# Fitting a nanobody to a HAD hydrolase-like protein

A protein surface rich in carboxylates and exposed backbone is already well served by water, so a binder must compensate for the hydrogen bonds it displaces. That was the problem posed by this site on the HAD hydrolase-like protein of Clostridium thailandense. All structures here were predicted, and the binding outcomes were computed from them rather than measured.

Target sequence: MRGVIFNFNGTLFNDFDKYEKTWRMFSKKELNHDMSNDELETCRQLCRSYRLNFRLTSGAVWLFNDLKDRNIPRTITTISPRSTVNFYFENFHLDKWFEIEKIIYDDSIILRKPNSNFYLRAAQAINMPPEDCIIFESTLSGIISAYNAGIGKVIAIAPRNHQLIFEQMKEVYDVIANFHEFDRMLLRE

Starting nanobody: QVQLVESGGGLVQAGDSLRVSCAGSGFIFERFNLGWFRQAPGKEREFVASITRGGRTNYADSVRGRFTISRDNAESMMYLQMNSLKPEDTAVYYCAAGMNPGLDPTREEGYRYWGQGTQVTVSS

Predicted complex (target, then binder):
């Protein structure tokens, strides 16, 4: 049986920096602040401006459904604060597929140690040996850390014109541009 | 530095067999999907055969049943055994490698690395 770990930042969502303004405006609304009509219209315009790029990586929902239908354990690792994660869970209904209580947050301040513990905690949270896990990652440091943690298969996600460096890494099992390219046969092992 | 080097081309008679080889270096060979393409004079380069990292093969209709693609991951080699050769098989044969050629392993766009080619000439 396989376990699946999704890195949140840059893996499930492309370019969090572009969505920061929309997220900040959403968080202000959730903090119970009554907005003027001008403020509400500004928020609507900004949300429309960023909405075309404010979505899950292509193929994510299809893969999430497949994992759920197969009863494959899965979780998310993130460097984002809990408020950001809460926003995305509400906006994309991620609770259909993930337990928000099992999300693994970066504890680098507490640990001061190698990032490898971050990925081990993810495997532990889904009760899977690290070597039986597949992780999707988009950064060099994250890939190396997941590999050093003993994660069985590390899959890099990058646009095709940025895949060259990942194809040369011993730590990388496969390189995909989106989740439609993921080899589903790996789930049957 | 990724390199693919073809060898084994030559001049043969129609009906003969020939084996061409591709040596790969500078990458983790067993993690790549591999393919053979060919280009006859005055024509566009066309798909011949492919083999995935998992060993699944695909063949162009024009060579199915006559050509066999194989790989030896331990030696970082790919082979194309060409039997019952015809004059229309005359071409420069290229090996190609791509980690994830997308949905269609018969398309050139999915292969990032290419060899320089080896000439196969089949005379009547």
């Amino acid at each position: 049986m396989r376990g699946v770990i999704f890195n949140f930042n840059g893996t499930l969502f492309n370019d969090f920096d572009k969505y920061e303004k929309t997220w900040r405006m959403f968080s202000k609304k959730e903090l119970n602040h009554d907005m003027s009509n001008d403020e509400l219209e500004t928020c609507r315009q900004l949300c429309r401006s960023y909405r075309l790029n404010f979505r899950l990586t292509s193929g994510a929902v299809w893969l999430f459904n497949d994992l759920k239908d197969r009863n494959i354990p899965r979780t998310i690792t993130t460097i984002s604060p809990r408020s950001t994660v809460n926003f995305y869970f509400e906006n994309f209904h991620l609770d259909k597929w993930f337990e928000i209580e099992k999300i693994i947050y970066d504890d680098s301040i507490i640990l001061r140690k190698p990032n490898s513990n971050f990925y081990l905690r993810a495997a532990q949270a889904i009760n899977m040996p690290p070597e039986d896990c597949i992780i999707f990652e988009s950064t060099l440091s994250g890939i190396i850390s997941a590999y050093n943690a003993g994660i069985g298969k590390v899959i890099a996600i990058a646009p095709r014109n940025h895949q060259l460096i990942f194809e040369q890494m011993k730590e990388v099992y496969d390189v995909i541009a989106n989740f439609h390219e993921f080899d589903r046969m790996l789930l049957r092992e | 530095q990724v390199q693919l080097v073809e060898s084994g081309g030559g001049l043969v008679q129609a009906g003969d067999s020939l084996r061409v080889s591709c040596a790969g270096s500078g990458f983790i060979f067993e993690r790549f999907n591999l393919g053979w393409f060919r280009q006859a004079p005055g024509k566009e380069r066309e798909f011949v055969a492919s083999i995935t990292r998992g060993g699944r093969t695909n063949y162009a209709d024009s060579v199915r049943g006559r050509f066999t693609i194989s790989r030896d991951n331990a030696e970082s080699m790919m082979y194309l055994q060409m039997n019952s050769l015809k004059p229309e098989d005359t071409a420069v044969y290229y090996c190609a490698a791509g980690m994830n050629p997308g949905l269609d392993p018969t398309r050139e766009e999915g292969y990032r690395y290419w060899g320089q080619g080896t000439q196969v000439t089949v005379s009547s």

Residues are numbered sequentially along each chain, without an antibody numbering scheme. At the start, the binder's three loops, CDR1, CDR2 and CDR3, met a target helix carrying L164 and E167, a strand running from D174 to I176, and their surroundings. Each trial made one substitution in the best design so far and was judged against it.

## CDR3 at the target's helices

Trial 1 made Y113F in the binder, where the tyrosine rested against target L164 and hydrogen-bonded to E167. The predicted effect on binding was favorable, and F113 was carried forward. The ring kept L164 and lost the hydrogen bond, while binder P101 and L103 gained contacts with target I176 and R160, respectively. The hydroxyl may not have repaid the cost of removing it from water.

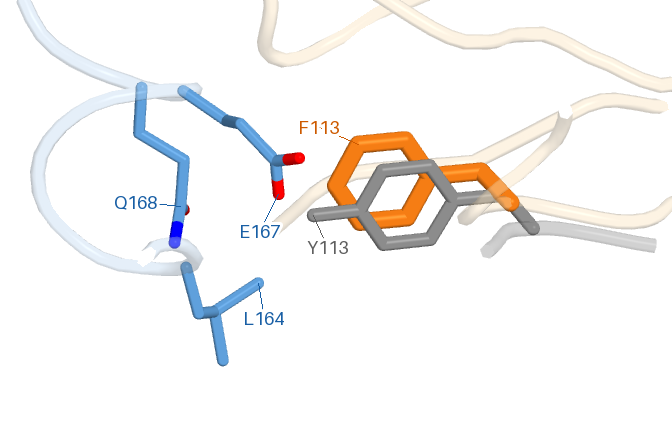
Y113F is shown near target L164, E167 and Q168, with the old side chain gray, the new one orange and target residues blue. In every panel, a dashed line is a polar contact in that particular model; some don't hold up in repeat predictions, and the text doesn't count them.

Trial 2 made N100T, replacing a binder asparagine that hydrogen-bonded to target E181. For binding to the target, this was predicted to be strongly detrimental, and N100 stayed. The variant could not be placed reliably on the target. In this version of the loop, a shorter, branched side chain may have fitted poorly.

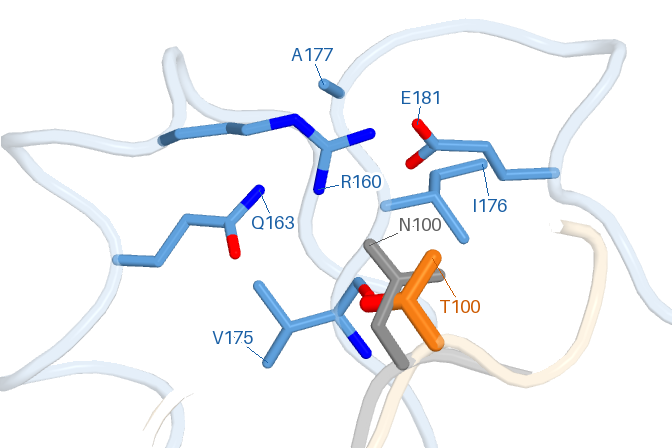
N100T is shown with target residues including V175, I176 and E181.

## The target's loop and the CDR3 periphery

Trial 3 made R31K in CDR1, whose arginine donated hydrogen bonds to the backbone of target K170 and V172. The predicted binding outlook was likely neutral, so R31 stayed. Lysine kept those bonds and leaned against K170, although some CDR3 packing disappeared. A different long, positive donor apparently served the backbone carbonyls about as well.

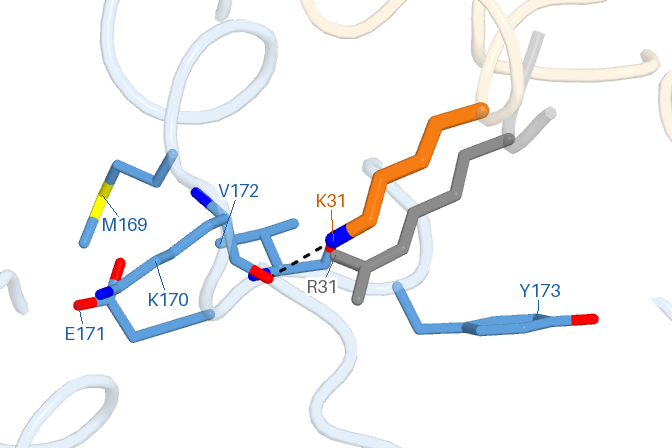
R31K is shown beside target residues M169 through Y173.

Trial 4 made E109R at a CDR3 position with no persistent target contact. Given this charge reversal, the variant was expected to fall short of the best design so far in binding, and it was dropped. Its placement was uncertain, so contacts did not explain the result. The glutamate may have helped organize the binder's own loop.

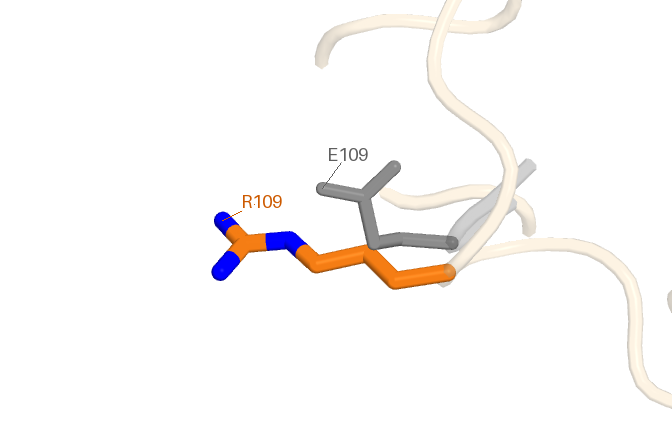
E109R is shown with no target residue close enough to draw.

Trial 5 made R31V, at the binder arginine that bonded to the backbone of target K170 and V172. The computed effect on binding was strongly detrimental, and R31 remained. No dependable model of the complex emerged. Unlike arginine and lysine, valine has neither reach nor a side-chain donor, which probably left those carbonyls without a partner.

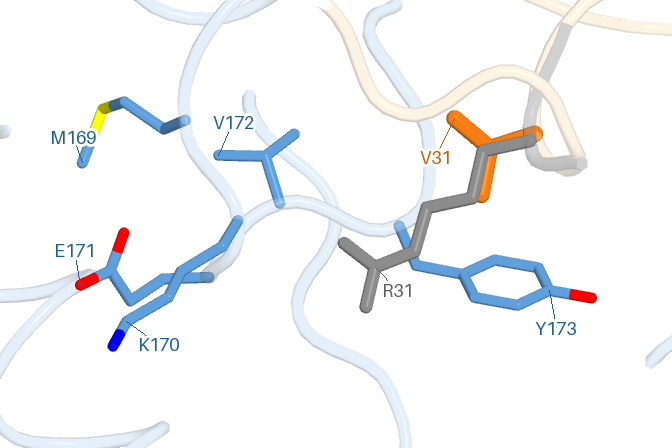
R31V is laid onto the earlier design's pose, beside target M169 through Y173.

## CDR3 along the strand, and the edge of CDR1

Trial 6 made N100L, replacing the binder amide that bonded to target E181. For binding, leucine was predicted to be highly detrimental, and it was discarded. The model settled on no trustworthy arrangement. Leucine may have been too bulky, and its side chain could not hydrogen-bond.

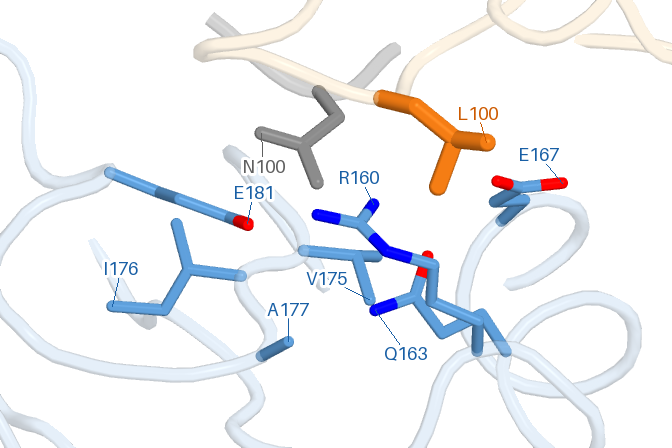
N100L is shown with target residues including V175, I176 and E181.

Trial 7 made P101S, where the binder's proline lay against target D174, I176 and D183. The modelled binding outlook was likely positive, and S101 was kept. Serine retained the D183 contact, while binder N100 gained packing with I176 and binder L103 shifted from R160 to E181. The salt bridge from binder R53 to target D174 was lost. Replacing the rigid ring with a small polar residue plausibly let the loop settle against this acidic patch.

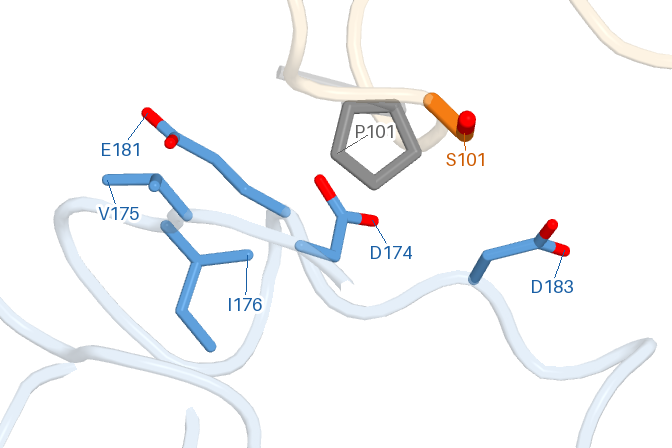
P101S is shown with target residues including D174, I176 and D183.

Trial 8 made G26N in CDR1, where glycine only grazed target Q168. The variant was expected to roughly equal the best design so far in binding, and G26 stayed. Asparagine found no lasting partner, which probably explained the lack of change.

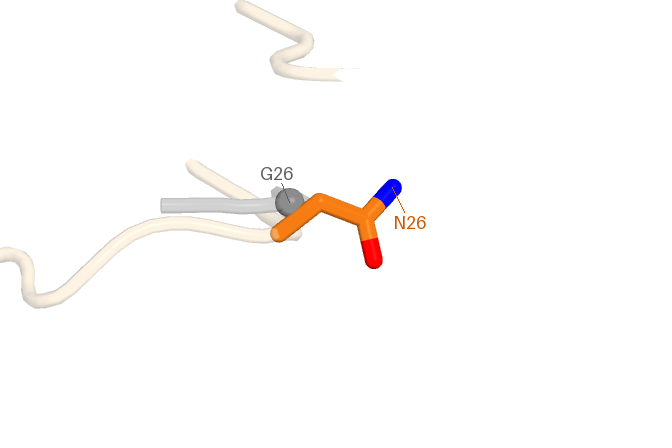
G26N is shown without target residues, none being near enough.

Trial 9 made S101H, at the binder serine touching target D183. The predicted effect on binding was detrimental, so serine remained. Histidine lay against target D174 and bonded to it through its own backbone. However, binder N100 lost its contact with I176, and binder G102 lost a backbone hydrogen bond with E181. The larger ring may have displaced its neighbors.

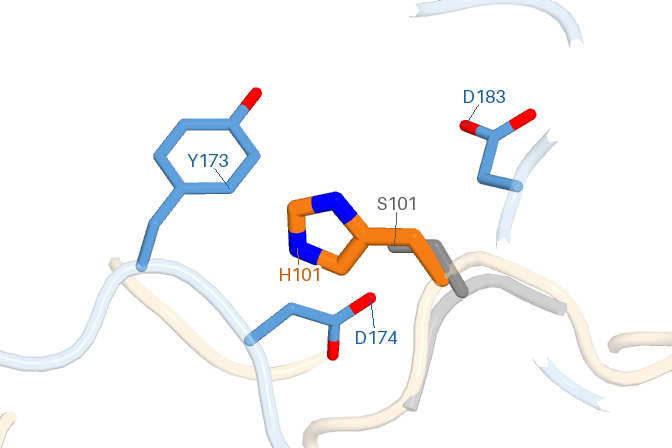
S101H is shown with target Y173, D174 and D183.

Trial 10 made N100F. By then, the binder's asparagine bonded to target E181 and the V175 backbone, and it also touched I176. For binding, the substitution was computed to be severely detrimental, and it was not kept. No convincing bound arrangement was found. As with leucine, a bulky nonpolar group probably suited this partly polar space poorly.

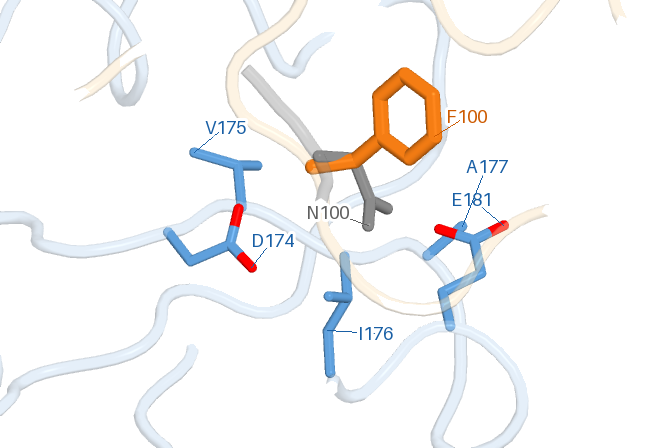
N100F is shown with target D174 through A177 and E181.

## CDR1 and the acidic patch

Trial 11 made N33T at a CDR1 position with no stable target contact. The predicted binding outlook was likely positive, and T33 was carried forward. Threonine made no stable contact either, but binder S101 gained hydrogen bonds to target D174 and D183, while binder G102 lost its backbone bond with E181. The benefit was presumably indirect, perhaps arising from how CDR1 supported CDR3.

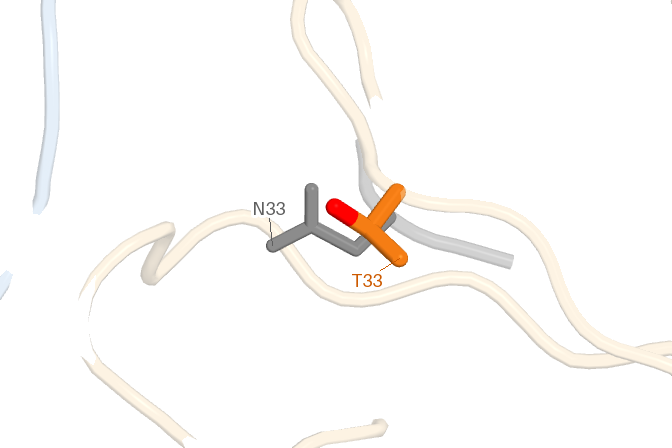
N33T is shown with no target residue within drawing distance.

Trial 12 made G102V, where the binder's glycine lightly brushed target D174, E181 and D183. The variant was expected to fall far short of the best design so far in binding, and glycine stayed. Valine pressed against E181 and D183, but binder S101 lost its backbone bond to D174 and its packing with D183. A branched hydrocarbon beside carboxylates probably cost hydration and distorted the loop, despite adding contacts.

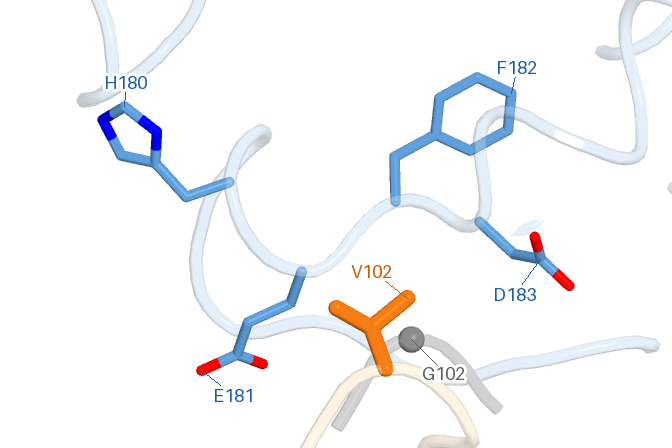
G102V is shown beside target H180 through D183.

## CDR3 between strand and helix

Trial 13 made N100T in the updated binder, whose asparagine touched target V175 and bonded to its backbone and to E181. The predicted effect on binding was favorable, and T100 was kept. Threonine preserved the backbone bond and nestled against V175, I176 and E181. Elsewhere, binder G26 and F113 gained contacts with target Q168 and E167, while binder V2 and R112 lost theirs with Q168 and Q163, respectively.

The same substitution had fared very badly in trial 2. Only P101S and N33T had been added since, so one or both probably positioned the loop to use threonine's hydroxyl and methyl groups. A substitution's value evidently depended on its background.

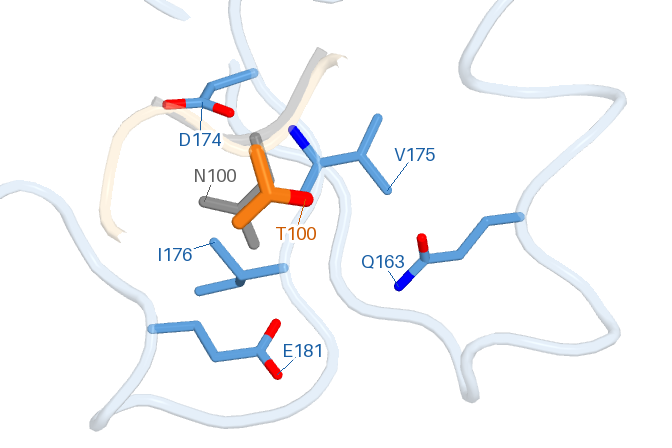
N100T is shown with target Q163, D174, V175, I176 and E181.

Trial 14 made T100Y, at the binder threonine that bonded to the target's V175 backbone and contacted V175, I176 and E181. The computed binding outlook was strongly negative, and threonine stayed. The complex could not be modelled with confidence. Together with leucine and phenylalanine, tyrosine suggested a size limit that a hydroxyl could not overcome.

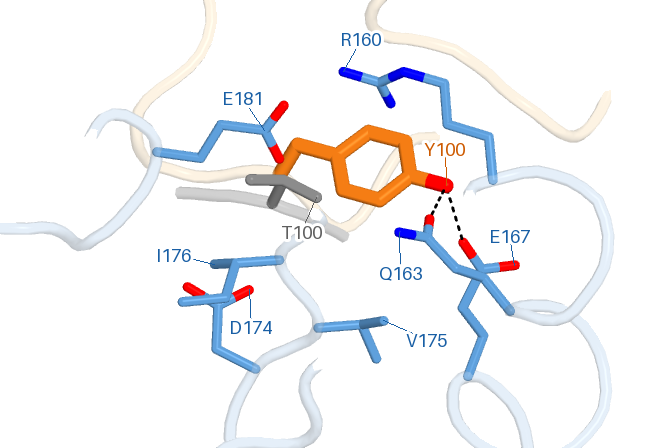
T100Y is shown with target residues including E167, V175, I176 and E181.

Trial 15 made R112H. The binder's arginine lay against target R160 and E167, bonding to the backbone of the former and forming a salt bridge with the latter. The variant was expected to bind far less well than the best design so far, and R112 stayed. Histidine touched Q163 and hydrogen-bonded to E167, but the salt bridge and R160 bond disappeared, and contacts shifted in CDR1 and CDR3. Shorter and mostly uncharged, it probably could not span both partners.

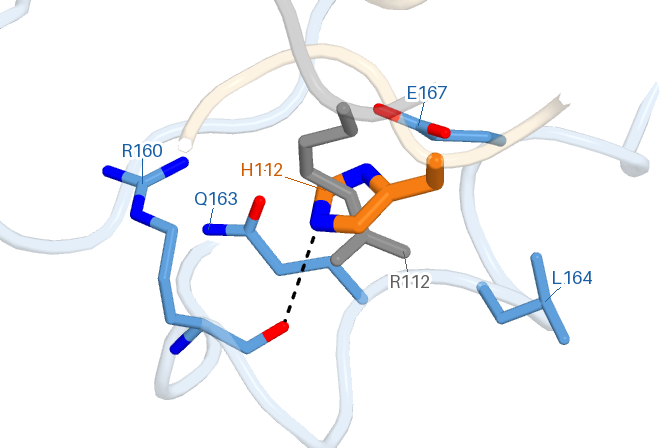
R112H is shown with target R160, Q163, L164 and E167.

## The whole interface

The best design overall carried N33T+N100T+P101S+Y113F and was predicted to bind far better than the start, with a confidently modelled interface.

Final sequence: QVQLVESGGGLVQAGDSLRVSCAGSGFIFERFTLGWFRQAPGKEREFVASITRGGRTNYADSVRGRFTISRDNAESMMYLQMNSLKPEDTAVYYCAAGMTSGLDPTREEGYRFWGQGTQVTVSS

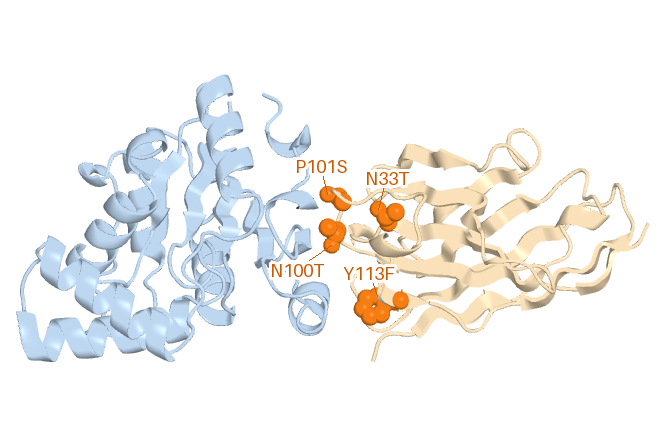
The final complex is shown with the target pale blue, the binder pale orange and the side chains changed from the start as orange spheres.

The predictions favored long, positive donors at two binder positions: arginine or lysine at 31 for the target backbone around K170 and V172, and arginine at 112 for E167 and the R160 backbone. Along the strand, they favored small polar side chains, with binder T100 against V175 and S101 between D174 and D183, followed by glycine at 102. T100 was favored only once S101 and T33 were present. Phenylalanine was preferred to tyrosine at 113, against target L164. Binder I28, F32, R53, M99 and L103 also lined the interface but were never varied.

The predictions disfavored bulky residues at binder positions 100 and 101, valine at 31 or 102, histidine at 112 and charge reversal at 109. Overall, they favored a compact CDR3 that supplied hydrogen bonds to the target's backbone and carboxylates without crowding them.